Designing a minibinder for pyridoxamine 5'-phosphate oxidase

The target is pyridoxamine 5'-phosphate oxidase from Bacillales.

Target sequence: MMTTTEFDFTQIFADERLGFLSTIHKESGAIQKNAVSWIYGYKPKVLRVAVSTKSDIVSNIESNANVNFSFFYNKSIVSFQNKARILTKKMPGVPFPLTLIELSTDELHDIMFYGAEIAQEPVYKKTYNIEAAKKLDKQVYASMALSEEEMEAAKE

Starting binder sequence: SEEEEAMEESYDNALAVLAYLQQQGSDLQIELKGIFEKLKEAYDAGDYEAYAEAGEELAATLEENLEEFFSDEDADEEDIEEFLSAFRVNN

Folding the sequences together gives this model.
Amino acid sequence: MMTTTEFDFTQIFADERLGFLSTIHKESGAIQKNAVSWIYGYKPKVLRVAVSTKSDIVSNIESNANVNFSFFYNKSIVSFQNKARILTKKMPGVPFPLTLIELSTDELHDIMFYGAEIAQEPVYKKTYNIEAAKKLDKQVYASMALSEEEMEAAKE
Amino acid sequence: SEEEEAMEESYDNALAVLAYLQQQGSDLQIELKGIFEKLKEAYDAGDYEAYAEAGEELAATLEENLEEFFSDEDADEEDIEEFLSAFRVNN
């Protein structure tokens, strides 16, 4: 398994990129994996993910903070493990409950099998109202970019 | 104007909720279709009274479907009221 310490999440996730978050189900102990779309590079080694507050992801992390995050990168597939930190279960500036999760890592693990590389990174498209999607994304990404001090000040 | 700003903020929130429900594959988006059509028509016309009426209708329907947004453990009366107020333009 190859590892890299030379990466910058602010650049990797400057554009939309498919990511996968693995959590441990609070009742069964099974590994659950979800594709997530709201991914923000907060600092070079710090990543933020926004998910529905009612989703199993939130309750799983509250029960067991150990997660794995994986994504396509550098003609490969990379992952890291982290103790996820829930920053808030009510992101400011979004009109319904979303949970902001912060992940950090000093290294990425290359999990691609030997003798191959990713020829083309997958892209996805939204199959619902584009105008509505833009409004939601704008609110969510603006909220994800707040410092913890700014986020605390926005609470009332 | 204050009315135009309130409608714009409320309409942005309404579109965000629609996108969220569509992203979740929720049948609630289908139930809300007529209300969203009223909101859009009133917003495009700049009709504050029609908009306010449709916004109240949206908030009332969302209140009947809170399980789409809140878990039982996270359902707080203050948070619910803040949620519903995001779609209204009247104080």

All structures and binding effects described here are computed, and none has been measured.

1. The first variant edits the binder at D12Y/Q22N/F83D. D12 forms a salt bridge with target K135, Q22 rests on target Y128 and hydrogen-bonds to the N129 backbone, and F83 covers target P95 and F96. Predicted binding is much weaker, with no reliable complex, so the starting design remains the running best. Losing a charge pair, shortening a hydrogen-bonding side chain and putting acid against a hydrophobic patch could each contribute.

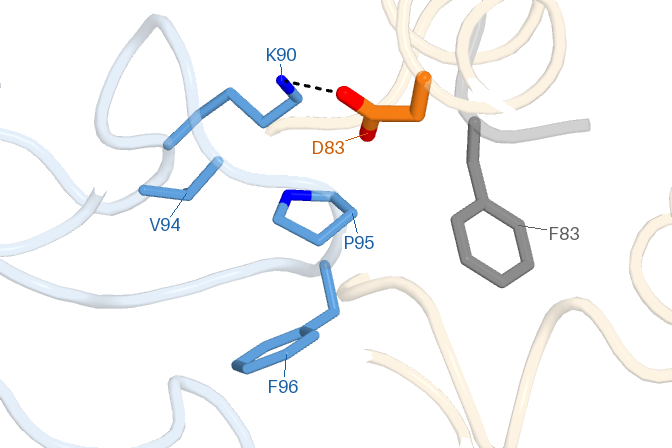
F83D is shown with target K90, V94, P95 and F96, with the old side chain gray, the new one orange and target residues blue. The close-ups each come from a single predicted structure, whose polar contacts are dashed; the discussion ignores those that don't recur across predictions.

2. Next comes A16Q/F70Y/E73V. Binder A16 sits against target P95 and L136, F70 lies on target P97, and loop residue E73 grazes target K26. The result is far weaker predicted binding and an uncertain placement. Glutamine may be too large and polar for alanine's space, though it is not tested alone.

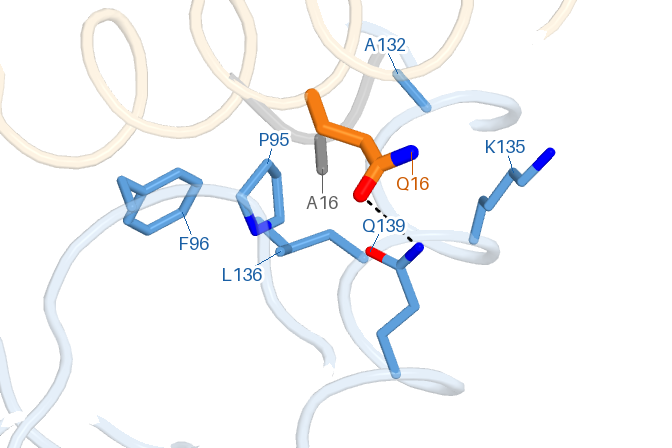
A16Q is shown with target P95, F96, L136 and Q139.

3. F69Q replaces a ring in binder helix 4 that rests on target F96. Predicted binding weakens sharply, and no dependable pose emerges. This single edit shows that the position matters, probably because a polar amide cannot replace the contact between aromatic rings.

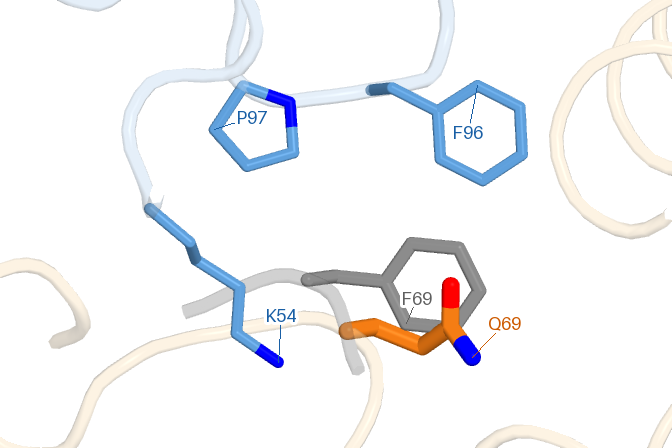
F69Q is shown with target K54, F96 and P97.

4. In Y20W/F70R/E78Y, binder Y20 starts out hydrogen-bonded to target S52 and packed against F96. F70 contacts target P97, while E78 has no stable partner. Predicted binding is much weaker, and the complex is unresolved. Tryptophan lacks tyrosine's hydroxyl and arginine brings charge to a nonpolar contact, so either could be responsible.

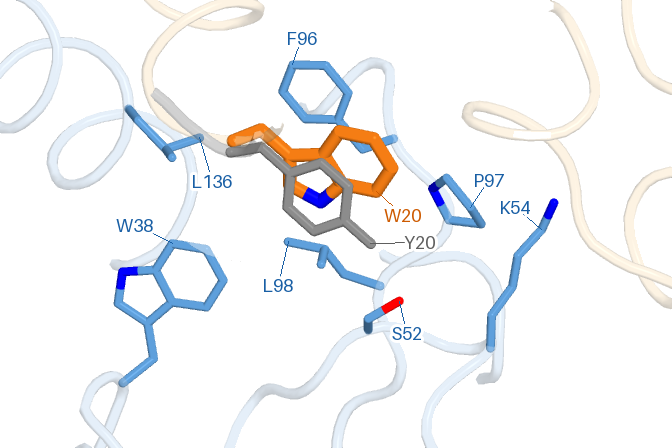
Y20W is shown with target W38, S52, F96 and L98.

5. Y20A trims the binder tyrosine that meets target S52 and F96 to a methyl group. On its own, this makes predicted binding far weaker and leaves no trustworthy pose. The site likely depends on the ring's packing, the hydroxyl's hydrogen bond, or both.

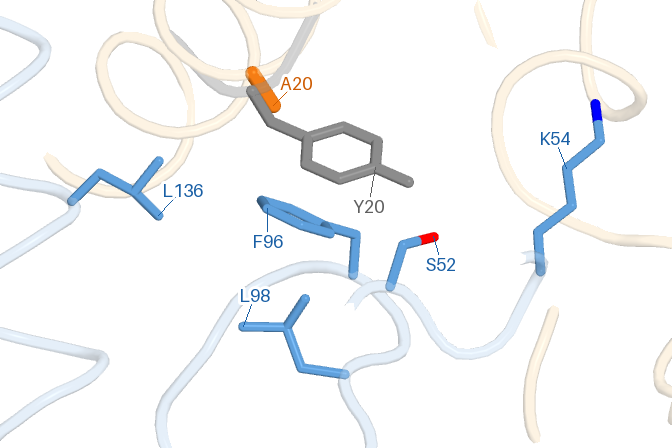
Y20A is shown with target S52, F96 and L98.

6. Q29A changes a residue in binder helix 2 that makes no lasting target contact. Predicted binding is stronger, and this variant becomes the running best. A29 has no steady partner either, so contacts do not explain the gain. Alanine favors helices and may steady the binder's fold.

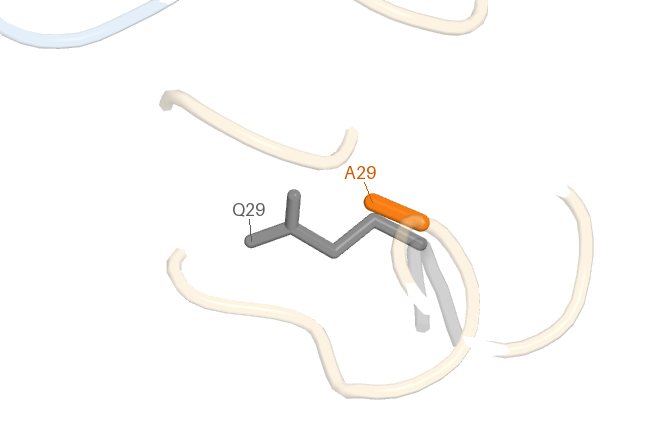
Q29A is shown, with no target residue near enough to draw.

7. The binder next takes Q24E/F70Y/F87Y. Q24 has no regular partner, while F70 and F87 lie on target P97 and P95, respectively. Predicted binding is essentially unchanged, and the edits are not kept. Both tyrosines preserve the proline contacts, Y87 adds a hydrogen bond to the P95 backbone, and E24 brushes target S52. Other contacts form too, but binder D79 stops packing on target K90. A richer set of contacts need not improve a design.

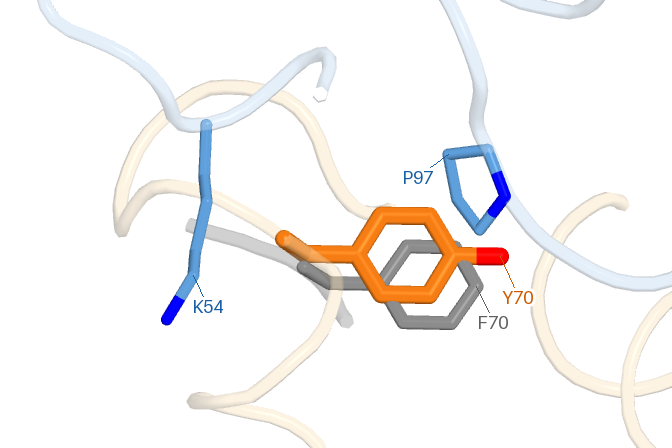
F70Y is shown with target K54 and P97.

8. L15M/Q23M/F87Y alters binder L15, which lies along target E131, A132 and K135; Q23, which meets target W38 and Y128; and F87, on target P95. This gives stronger predicted binding and a new running best. M15 retains A132 and K135, M23 retains both aromatic partners, and Y87 again hydrogen-bonds to the P95 backbone. Flexible, nonpolar methionine plausibly suits those rings better than glutamine, but credit belongs to the set.

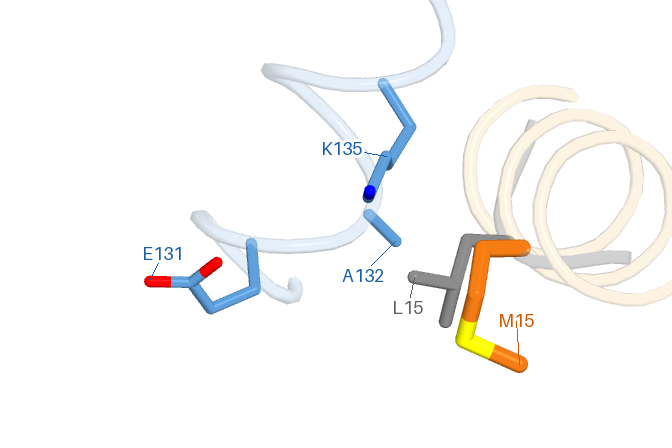
L15M is shown with target E131, A132 and K135.

9. E9V/S71G/A75P edits binder helix 1 and the loop after helix 4. E9 and A75 lack steady contacts, and S71 only skims target K54. Predicted binding strengthens, so these edits join the running best. The new residues add no direct contacts, but their neighbors shift. Binder E68 takes over from E67 in hydrogen-bonding to K54 and adds a salt bridge, while F69 reaches target P97. Binder D74 and D79 lose their salt bridges to target K89 and K90. Glycine and proline may reshape the loop favorably, although neither is isolated.

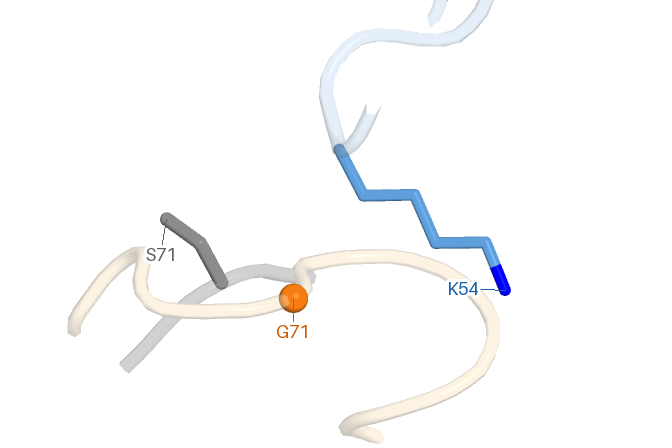
S71G is shown with target K54.

10. With N13A/E73N/Y87L, the edits fall on polar contacts. Binder N13 hydrogen-bonds to target Q139, E73 now pairs with target K89, and Y87 bonds to the backbone of target P95, against which both N13 and Y87 pack. Predicted binding becomes much weaker. A13 keeps only the packing, N73 loses the salt bridge, and L87 has no consistent contact. These losses probably outweigh the new contacts that appear along binder helix 1.

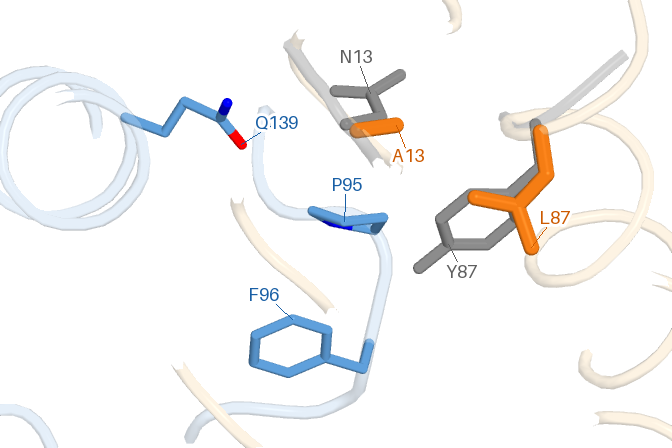
N13A and Y87L are shown with target P95, F96 and Q139.

11. In E67A/F70H/E82I, binder E67 is only glancing off target K54, F70 covers target P97, and E82 pairs with target K90. The variant has far weaker predicted binding. A67 remains marginal and H70 still meets P97, but I82 makes no steady contact, and binder D79 takes up the K90 salt bridge. Histidine may be a poorer cover for proline, or D79 a poor substitute for E82.

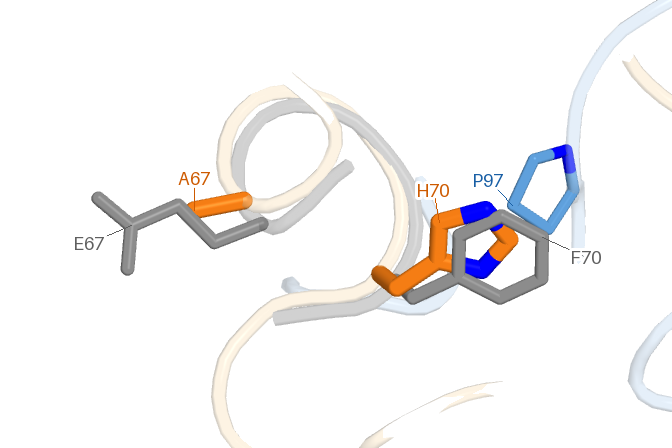
F70H and E67A are shown with target P97.

12. Y20K/Q22N/F69V changes binder Y20 at target S52 and F96, Q22 at target Y128 and N129, and F69 at target F96 and P97. Predicted binding is again much weaker, without a credible pose. Two rings around F96 disappear together, consistent with the single edits at those positions. The effect of shortening Q22 cannot be separated out.

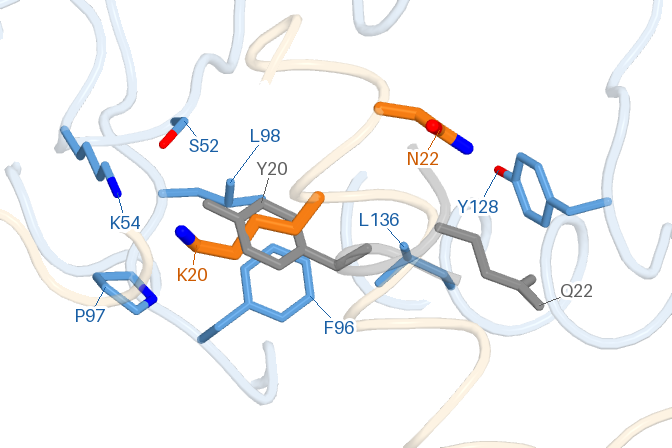
Y20K and Q22N are shown with target S52, F96 and Y128.

13. The next variant is N13D/L18I/D79N. Binder N13 contacts target P95 and Q139, while L18 and D79 lightly touch target N129 and K90, respectively. Although each edit roughly preserves size, predicted binding is far weaker and no convincing complex forms. Aspartate may be costly beside nonpolar P95, and branched isoleucine may strain helix 1.

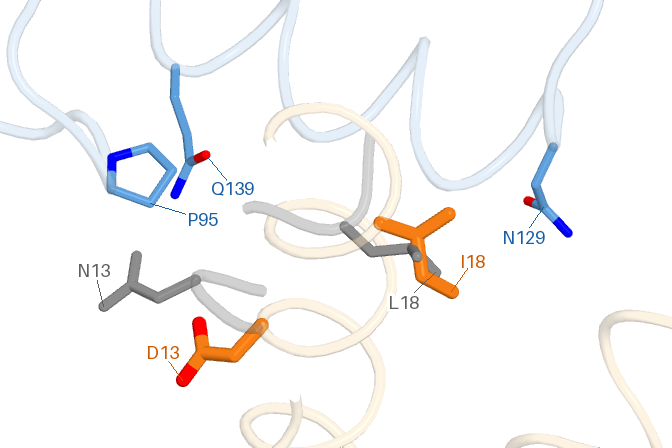
N13D and L18I are shown with target P95, N129 and Q139.

14. Y20H/Q22A/E67W revisits binder Y20 and Q22, which hydrogen-bond to target S52 and N129, along with E67 at the fringe of target K54. Much weaker predicted binding follows. H20 still packs on target F96 and A22 on target Y128, but both hydrogen bonds vanish, and W67 remains marginal. Binder Q24 bonds to S52 instead, apparently without compensating. Packing alone may be insufficient here.

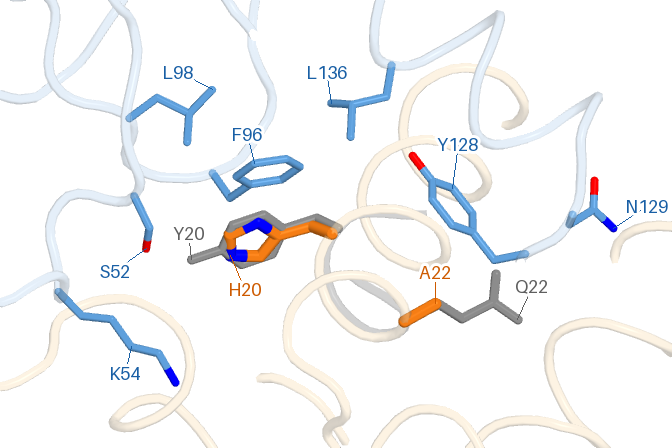
Y20H and Q22A are shown with target S52, F96, Y128 and N129.

15. D12W/G71S/A86L enlarges binder D12, paired with target K135; G71, close to target K54; and A86, which now rests on target P95. Predicted binding turns out far weaker. W12 contacts target K138 instead of K135, S71 packs on K54, and L86 stays on P95. Binder E68 and E73 lose their salt bridges, and F69 leaves target P97. Lost charge pairing around the rim is a plausible cause.

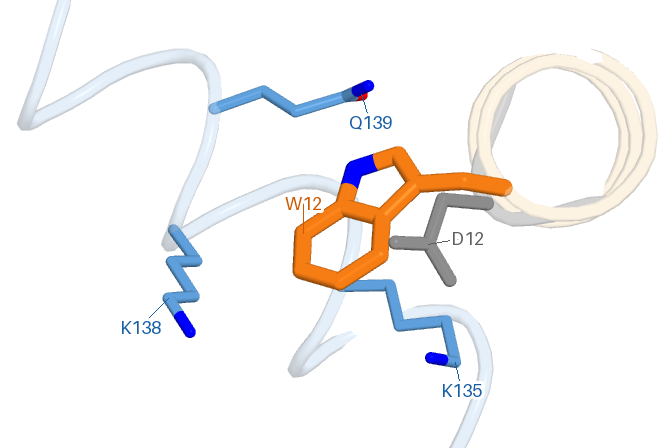
D12W is shown with target K135, K138 and Q139.

16. F70Y, now alone, adds a hydroxyl to the binder ring on target P97. Predicted binding stays about the same, and the running best keeps F70. Y70 preserves the packing, while binder E82 loses its K90 salt bridge and binder E73 approaches the like-charged target E62. Either ring appears acceptable, which points to the other edits in variant 2 as its problem.

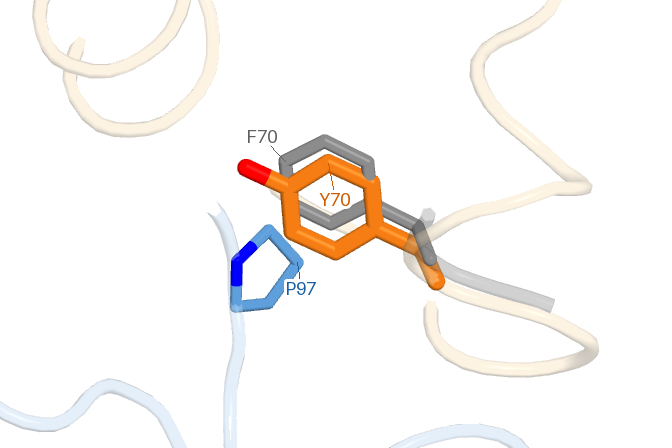
F70Y is shown with target P97.

17. D12Q/Q22F/F69M replaces binder D12 at target K135, Q22 at target Y128 and N129, and F69 at target F96 and P97. Predicted binding is considerably weaker. Q12 trades the salt bridge for a hydrogen bond, F22 keeps Y128 but cannot bond to N129, and M69 only grazes its partners. Each residue seems to do just part of its predecessor's job.

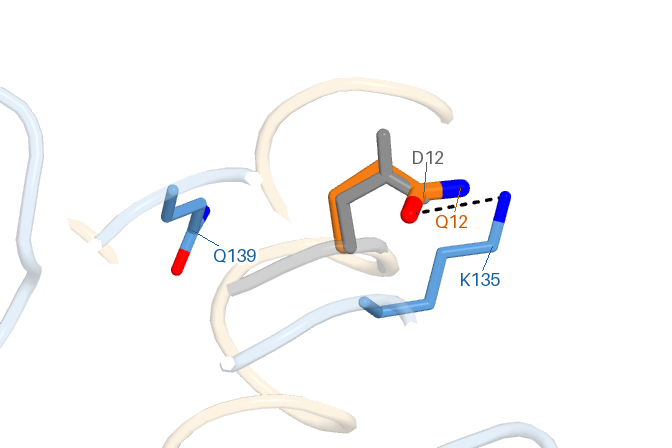
D12Q is shown with target K135 and Q139.

18. N13I/F69P/Y87H changes binder N13 at target P95 and Q139, F69 at target F96 and P97, and Y87 at target P95. The variant shows much weaker predicted binding and cannot be placed reliably. Isoleucine's side chain cannot hydrogen-bond, proline removes an aromatic ring and may distort helix 4, and histidine has less reach than tyrosine. Any of these could contribute.

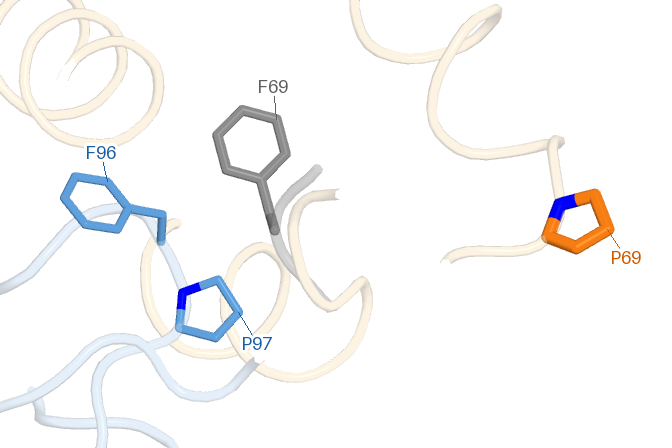
F69P is shown with target F96 and P97, with the variant laid onto the earlier design's pose.

The overall best is variant 9, carrying E9V/L15M/Q23M/Q29A/S71G/A75P/F87Y. Its predicted binding is far stronger than the starting design's, and its interface is modelled with confidence.

Final binder sequence: SEEEEAMEVSYDNAMAVLAYLQMQGSDLAIELKGIFEKLKEAYDAGDYEAYAEAGEELAATLEENLEEFFGDEDPDEEDIEEFLSAYRVNN

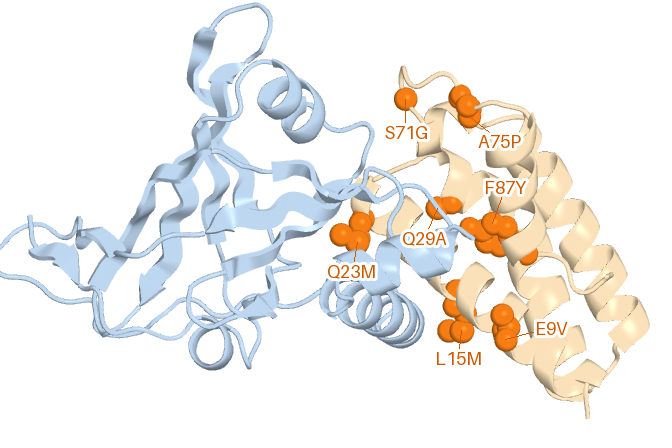
The final complex shows the target in pale blue and the binder in pale orange, with side chains that differ from the start as orange spheres.

The predictions favor a binder that surrounds the target's P95, F96 and P97 loop with aromatic side chains. Binder Y20 and F69 have the clearest support, since single edits at either greatly weaken predicted binding. F83 and Y87 complete the cover, and position 70 accepts phenylalanine or tyrosine. Along binder helix 1, the favored design has small alanines at 16 and 19 against target L136, and methionines at 15 and 23 against target A132 and W38, respectively.

Around this core, the predictions favor keeping hydrogen bonds from binder N13 to target Q139, Y20 to S52, Q22 to the N129 backbone and Y87 to the P95 backbone. Acidic binder residues 12, 68, 73 and 82 face target lysines 135, 54, 89 and 90, although the evidence for these polar contacts comes mostly from combined edits. The changes to avoid are stripping rings from around target F96, placing charge against its hydrophobic loop, and trading hydrogen bonds or salt bridges for bulk. Positions with little target contact, such as binder 29 and the loop after helix 4, remain worth exploring.